# Editing a minibinder against an HTH hxlR-type domain-containing protein, one substitution at a time

The target is an HTH hxlR-type domain-containing protein, and the binder is a 74-residue minibinder.

Target sequence: MEKAKGTRSADADGAGAEQHHPAACDGALSKAFSFLGKRWNGVILATLQHGPLGFAELRRAVEGISDSVLSERLSELSAAGLAHREVEPGPPVTVRYRLTPDGTALMPILSELAGWASRHLPDTPTARRGGRG

Starting binder sequence: SNLSFEERLQEARNTARDGFREGLMTEGQYVTFREEFDRIEEIYENGDEDEDPEYMLYIAKLLILIIIEEKKNQ

In silico complex, binder last:
Amino acid sequence: MEKAKGTRSADADGAGAEQHHPAACDGALSKAFSFLGKRWNGVILATLQHGPLGFAELRRAVEGISDSVLSERLSELSAAGLAHREVEPGPPVTVRYRLTPDGTALMPILSELAGWASRHLPDTPTARRGGRG
Amino acid sequence: SNLSFEERLQEARNTARDGFREGLMTEGQYVTFREEFDRIEEIYENGDEDEDPEYMLYIAKLLILIIIEEKKNQ
Repeated sequence: MEKAKGTRSADADGAGAEQHHPAACDGALSKAFSFLGKRWNGVILATLQHGPLGFAELRRAVEGISDSVLSERLSELSAAGLAHREVEPGPPVTVRYRLTPDGTALMPILSELAGWASRHLPDTPTARRGGRG
Repeated sequence: SNLSFEERLQEARNTARDGFREGLMTEGQYVTFREEFDRIEEIYENGDEDEDPEYMLYIAKLLILIIIEEKKNQ
């Protein structure tokens, strides 16, 4: 049977696994910034909704991303449990990325968030947000 | 738009501070926003190949509002 996966109210002092400092950052909000504040993450996940893709395919599908940034983002998304790197054996060996169940489940949430943002942040800068010259 | 980036950043800082003072976010959340605003400012001033301070600010403002709205519904 699985063991505890949340906070440990019985031994919060002894374990130290989940730590709150009164003056420290909020872990959940920090994770949200790590994900949402990175321009390419949503596009990468949206691209992967259509099925597993290799690095070169992703590089072509995500306009403007460099190889190093794409590699870093894929590593971060994998560490977050939203994407999964698969190595398919055989000649040749291939590497593909796909959404995990968590990554798939996140997409409608992101869509709702975008709708919420549209309603509550009605600033209408032109459509040239992001890409700065 | 009539507001400069710096003015919009300060507006976001004020919004987070007011939310914290009104009990609409935790101290940990407020500290996290302050650190993110500092990072946004540094990226805006120094530039960054991969990070977009306008986008980061937009996301920070969004998260402030979500947190405040969620607390009001409790």

Every structure, contact and effect on binding described here was computed by a model, and none of it should be taken as a laboratory result.

## 1. p.Leu62Phe

The first candidate carried p.Leu62Phe, in the binder's third helix, and the substitution was predicted to weaken binding. The parent sequence was kept. Leu62 sat in a greasy pocket formed by the target's Leu113, Trp116, Ala117 and Leu121, where a branched, nonpolar side chain is at home. With phenylalanine, the model could not place the binder with confidence, so the new contacts cannot be read. Phenylalanine is also nonpolar, so a likely reason is its size and ring shape rather than its polarity.

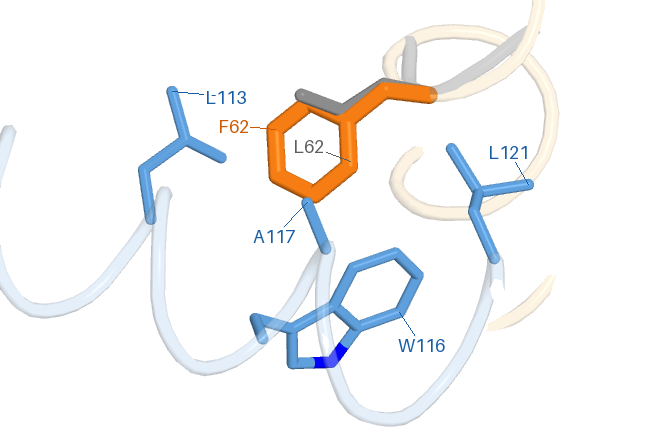
Close-up of p.Leu62Phe, with the old side chain in gray, the new one in orange, and target residues Leu113, Trp116, Ala117 and Leu121 in blue. Throughout, dashed lines are the polar contacts of just the one model drawn; the text goes by what most predictions agree on, which may be fewer bonds.

## 2. p.Glu36Asn

Next came p.Glu36Asn, in the binder's second helix. It was predicted to strengthen binding, and the candidate became the new parent sequence. Glu36 had rested against the target's Phe33, and Asn36 did the same, so the list of contacts does not separate the two. What did change was charge: glutamate is negative and asparagine is neutral. A plausible inference is that a charged group gains little beside a nonpolar aromatic ring, while a neutral amide is easier to accommodate there.

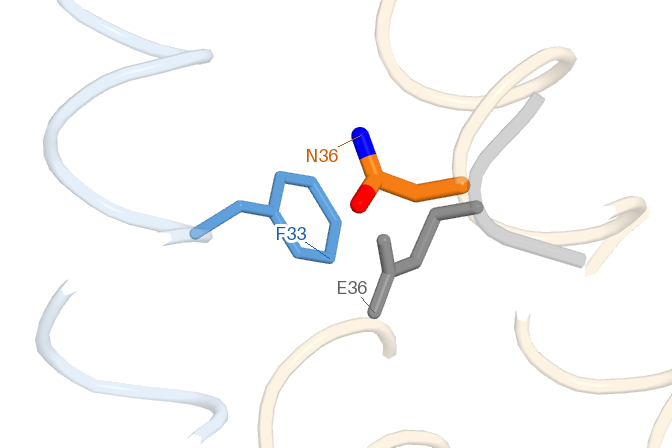
Close-up of p.Glu36Asn beside the target's Phe33.

## 3. p.Leu62Ile

This candidate returned to position 62 with p.Leu62Ile, a swap between two nonpolar side chains of equal size. Binding was predicted to weaken, and the parent sequence stayed in place. Ile62 still touched all four of the target residues that Leu62 had touched: Leu113, Trp116, Ala117 and Leu121. Nearby, the binder's Leu63 gained a contact with the target's Leu36, while the binder's Leu65 lost one with Leu121. Since size and polarity were unchanged, the difference probably lies in shape, because isoleucine branches closer to the backbone than leucine does.

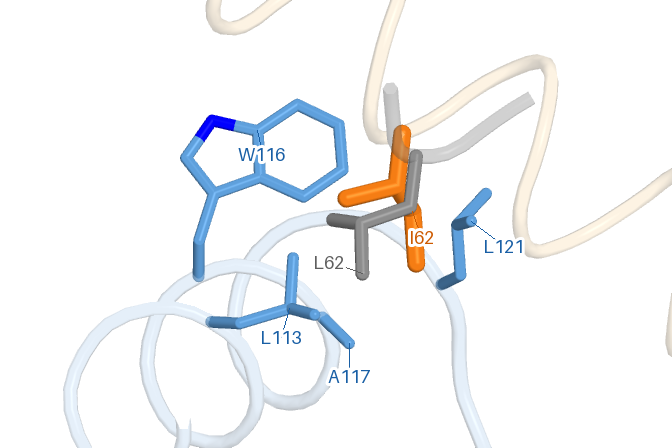
Close-up of p.Leu62Ile with target residues Leu113, Trp116, Ala117 and Leu121.

## 4. p.Asn36Asp

Here the recently introduced asparagine was replaced, through p.Asn36Asp. The candidate was predicted to weaken binding by a large margin, so Asn36 remained in the parent sequence. Asparagine and aspartate are almost the same size, but aspartate carries a negative charge. Asn36 had lain against the target's Phe33; with Asp36 the model no longer gave a placement it was sure of. The result fits the idea that negative charge is poorly suited to this spot, although the uncertain placement means the cause cannot be seen directly.

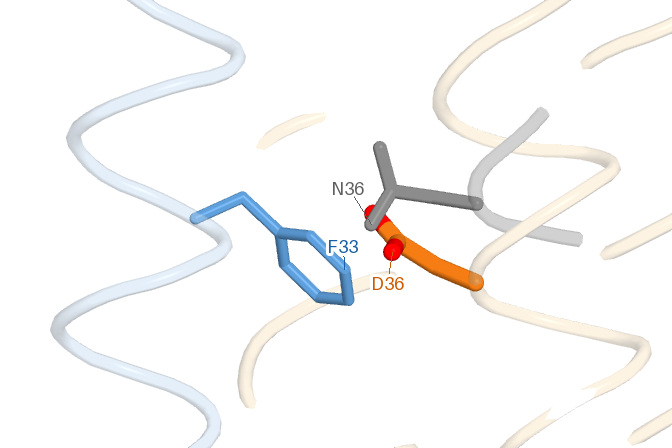
Close-up of p.Asn36Asp beside the target's Phe33.

## 5. p.Asp50Ser

The substitution p.Asp50Ser fell in the loop leading into the binder's third helix. It was predicted to strengthen binding and was carried forward. Asp50 had touched the target's Val69, but it also placed its negative charge near another, that of the target's Glu72. Ser50 kept the Val69 contact, and its backbone formed a hydrogen bond with the target's Arg73. The likely benefit is relief from the repulsion between like charges, perhaps helped by the new hydrogen bond.

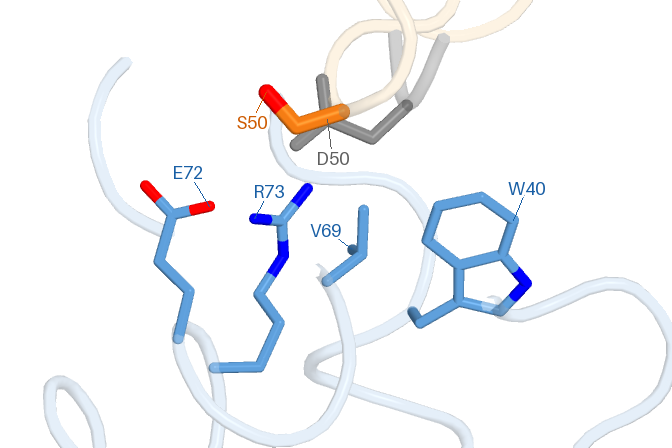
Close-up of p.Asp50Ser with target residues Trp40, Val69, Glu72 and Arg73.

## 6. p.Tyr55Trp

At the start of the third helix, p.Tyr55Trp exchanged one aromatic side chain for a larger one. Stronger binding was predicted, and this candidate became the parent sequence. Tyr55 had leaned on the target's Gly37, Lys38 and Arg39. Trp55 kept Gly37 and Arg39, no longer touched Lys38, and used its side chain to hydrogen-bond to the backbone of the target's Leu36. Elsewhere, the binder's Tyr58 picked up a contact with the target's Thr124. Tryptophan offers a broad nonpolar surface along with a polar group, which may be why it did well here.

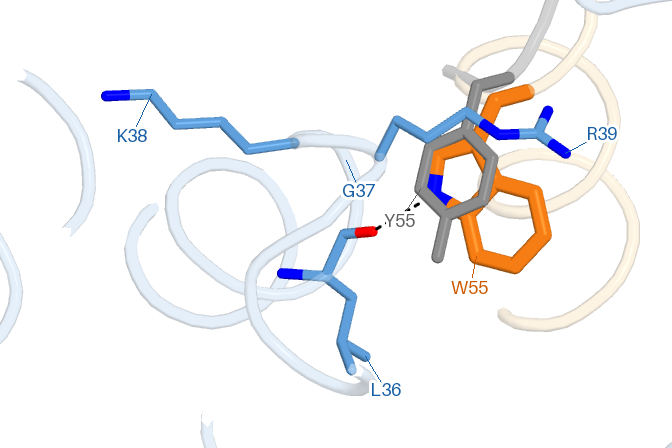
Close-up of p.Tyr55Trp with target residues Leu36, Gly37, Lys38 and Arg39.

## 7. p.Tyr58Val

One turn further along the same helix, p.Tyr58Val replaced a large aromatic residue with a small aliphatic one. The model predicted much weaker binding, and the parent sequence kept Tyr58. That tyrosine had covered the target's Leu121, Thr124 and Pro125. Val58 made only marginal contact with Leu121 and Thr124 and none with Pro125, and the binder's Leu65 also lost its hold on Leu121. The simplest inference is that valine is too small to cover this part of the target.

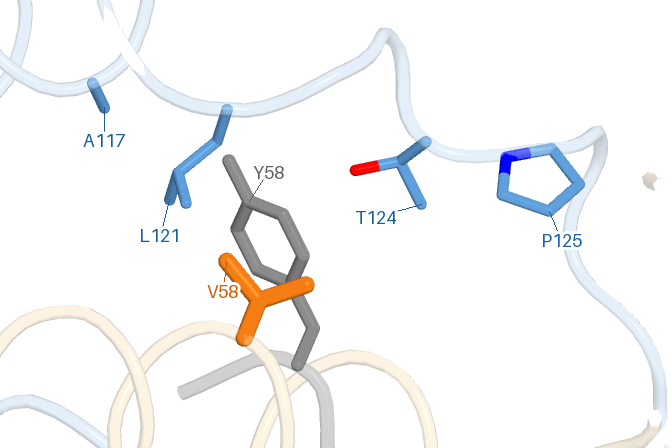
Close-up of p.Tyr58Val with target residues Ala117, Leu121, Thr124 and Pro125.

## 8. p.Glu69Asp

Near the far end of the third helix, p.Glu69Asp shortened an acidic side chain while keeping its charge. Predicted binding was essentially unchanged, and the substitution was not adopted. Glu69 had been at the edge of the interface, only just reaching the target's Trp116; Asp69 touched that residue more fully. The extra contact brought no visible gain, perhaps because the charge stayed the same and the position is peripheral.

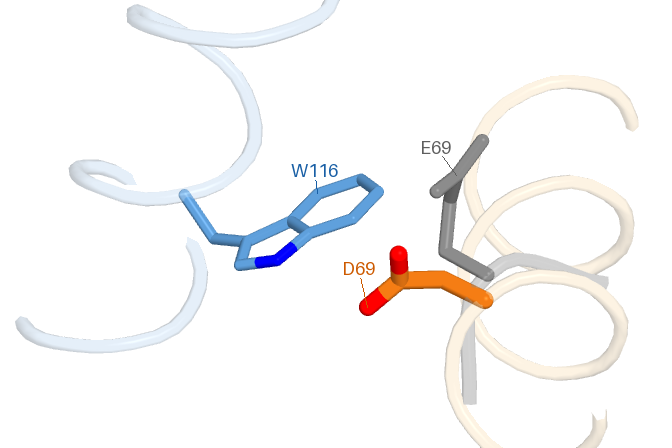
Close-up of p.Glu69Asp beside the target's Trp116.

## 9. p.Leu62Phe, in the updated parent

The substitution p.Leu62Phe was then tried again, now alongside Asn36, Ser50 and Trp55. It was predicted to weaken binding strongly, and Leu62 was retained. This time the model placed the side chain clearly: Phe62 touched the same Leu113, Trp116, Ala117 and Leu121 of the target as leucine had. The one loss was at a distance, where the binder's Asp52 no longer met the target's Arg39. These contacts do not account for so large a drop. A poor fit of the bulkier ring remains a reasonable guess, but no more than that.

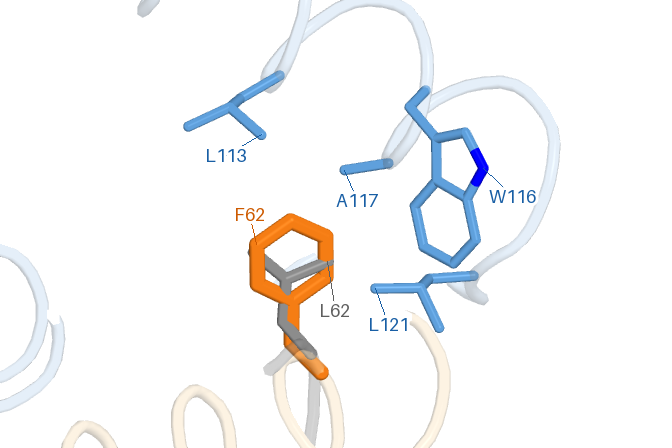
Close-up of p.Leu62Phe in the updated parent, with target residues Leu113, Trp116, Ala117 and Leu121.

## 10. p.Ile67Leu

Late in the third helix, p.Ile67Leu swapped one aliphatic side chain for another. No real change in binding was predicted, and the parent sequence stood. Both Ile67 and Leu67 rested on the target's Leu29, and the binder's Glu69 gained a contact with Trp116. The position seems to need a nonpolar side chain of this size without being particular about its branching.

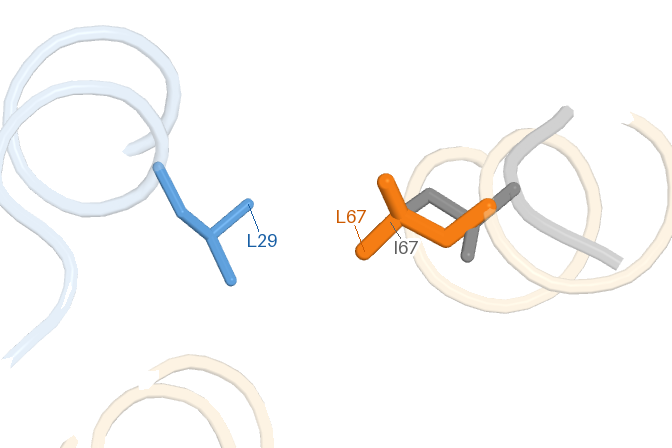
Close-up of p.Ile67Leu beside the target's Leu29.

## 11. p.Gln29Arg

At the beginning of the second helix, p.Gln29Arg introduced a positive charge. The candidate was predicted to bind about as well as its parent, which was left unaltered. Gln29 had touched the target's Asp26 and Leu29. Arg29 kept both and added a salt bridge with Asp26, while Glu69 again gained a contact with Trp116. Opposite charges attract, yet the prediction showed no net benefit; the cost of stripping water from two charged groups may have offset the gain.

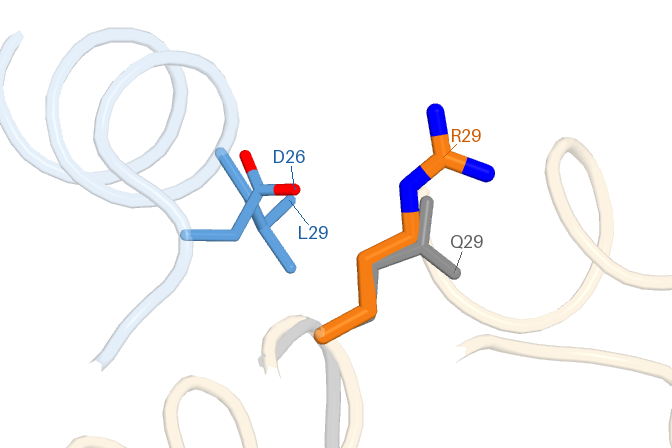
Close-up of p.Gln29Arg with target residues Asp26 and Leu29.

## 12. p.Thr32Tyr

The substitution p.Thr32Tyr put a large aromatic side chain in the second helix. It was predicted to weaken binding and was set aside. Thr32 had used its side chain to hydrogen-bond to the backbone of the target's Asp26 while touching Leu29, Ser30 and Phe33. Tyr32 kept those three contacts but lost the hydrogen bond. The binder's Gly28 also lost its backbone hydrogen bond with Asp26, Gln29 let go of Asp26, and the binder's Phe33 parted from the target's Phe33. New contacts from Met56 and Ile59 to the target's Phe33 did not make up for this. Tyrosine's bulk probably disturbed a closely fitted region.

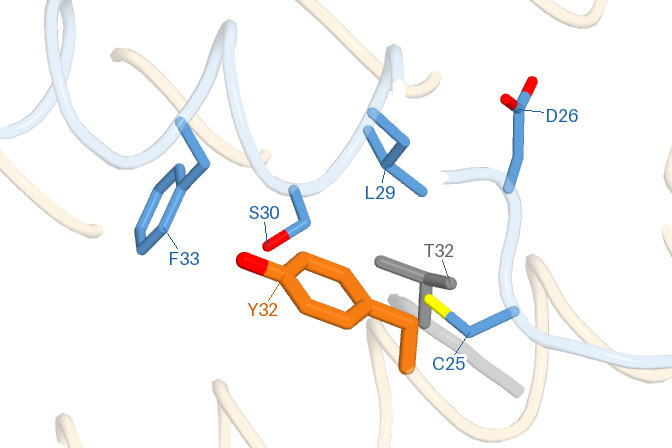
Close-up of p.Thr32Tyr with target residues Cys25, Asp26, Leu29, Ser30 and Phe33.

## 13. p.Asn36Ser

Position 36 was tested once more with p.Asn36Ser, a smaller neutral side chain. Predicted binding held level, and Asn36 stayed. Ser36 still touched the target's Phe33. Around it, the binder's Ile40 and Met56 gained contacts with that phenylalanine while Thr32, Phe33 and Ala60 lost theirs, and Glu27 reached the target's Ala23. Being neutral may matter more here than the exact side chain.

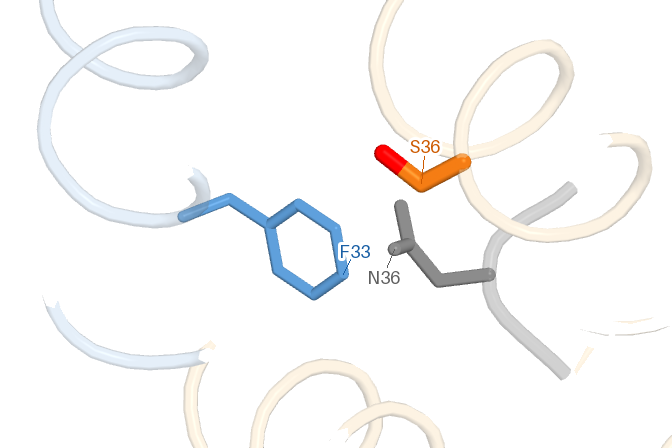
Close-up of p.Asn36Ser beside the target's Phe33.

## 14. p.Glu27Lys

In the loop before the second helix, p.Glu27Lys reversed a charge. Weaker binding was predicted, so the parent sequence was kept. Glu27 had made slight contact with the target's His21, and Lys27 made equally slight contact with His20. The whole binder also shifted on the target, with Tyr58 losing Thr124 and Glu69 gaining Trp116. Because of that shift, the local contacts do not clearly explain the result.

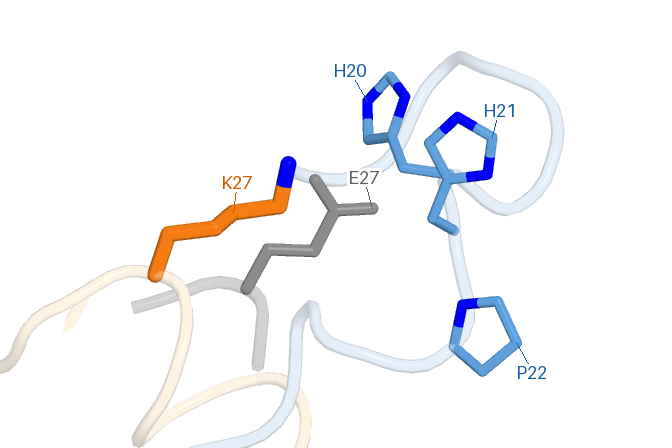
Close-up of p.Glu27Lys with target residues His20, His21 and Pro22.

## 15. p.Gln29Leu

Back at position 29, p.Gln29Leu replaced a polar side chain with a nonpolar one. The candidate was predicted to lose binding strength, and Gln29 remained. Leu29 of the binder still touched the target's Asp26 and Leu29, but the binder's Ile67 lost its contact with that same target leucine. A nonpolar side chain is a poor partner for a charged aspartate, which may be the reason.

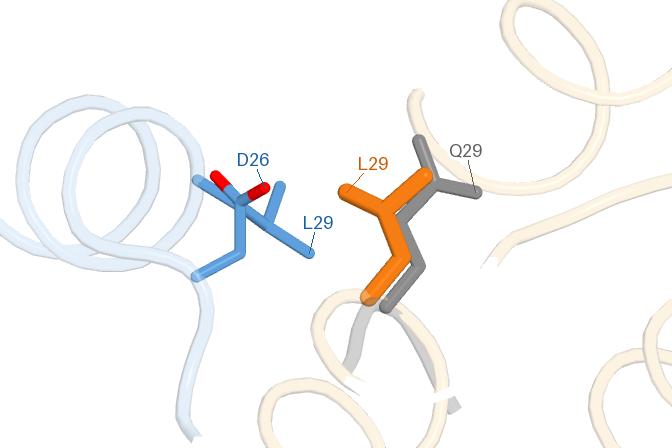
Close-up of p.Gln29Leu with target residues Asp26 and Leu29.

## 16. p.Leu62Gln

The last candidate, p.Leu62Gln, placed a polar amide in the greasy pocket. Binding was predicted to weaken greatly, and the parent sequence was unchanged. Where Leu62 had filled the space among Leu113, Trp116, Ala117 and Leu121, Gln62 made only faint contact with Leu121, and the binder's Tyr58 lost that residue as well. Polar groups generally do badly in nonpolar surroundings, which fits the outcome.

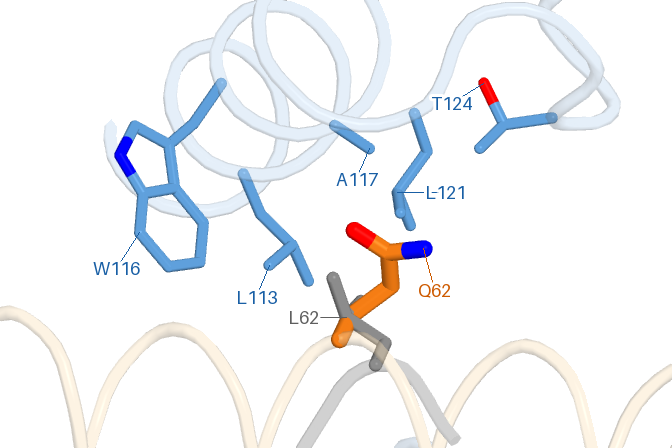
Close-up of p.Leu62Gln with target residues Leu113, Trp116, Ala117, Leu121 and Thr124.

## The best design

The best design was the candidate from trial 6, which carries p.Glu36Asn/p.Asp50Ser/p.Tyr55Trp. Compared with the starting sequence, it is predicted to strengthen binding by a large margin.

Final binder sequence: SNLSFEERLQEARNTARDGFREGLMTEGQYVTFRENFDRIEEIYENGDESEDPEWMLYIAKLLILIIIEEKKNQ

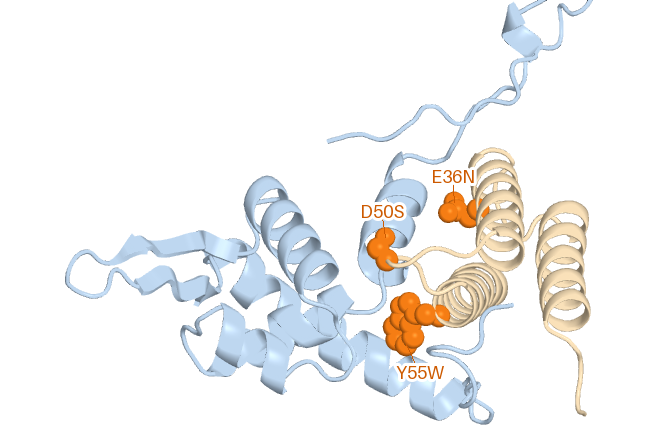
The whole final complex, with the target in pale blue, the binder in pale orange, and the side chains that differ from the start shown as orange spheres.

## What this target wants from a binder

The predictions favor a nonpolar core on the binder's third helix. Leucine at position 62 is the clearest requirement: it faces Leu113, Trp116, Ala117 and Leu121, and phenylalanine, isoleucine and glutamine were all predicted to be worse. Position 58 favors tyrosine over the much smaller valine, to cover Leu121, Thr124 and Pro125. Tryptophan did better than tyrosine at position 55, near Leu36, Gly37 and Arg39. Position 67 accepts isoleucine or leucine against Leu29.

On the second helix, position 36 favors a neutral, fairly small side chain beside Phe33; asparagine and serine were about equal, and both acids fared worse than asparagine. Position 29 suits glutamine or arginine near Asp26, but not leucine. Threonine at position 32 outdid tyrosine, which gave up a hydrogen bond to the backbone of Asp26.

In the loop, serine is favored over aspartate at position 50, close to Glu72. The things to avoid, then, are negative charge near Phe33 or Glu72, polar groups in the pocket around Trp116, and bulk where the second helix sits close to the target. The edge positions teach less: glutamate and aspartate were equivalent at 69, and the poorer showing of lysine at 27 came with a shift of the whole binder.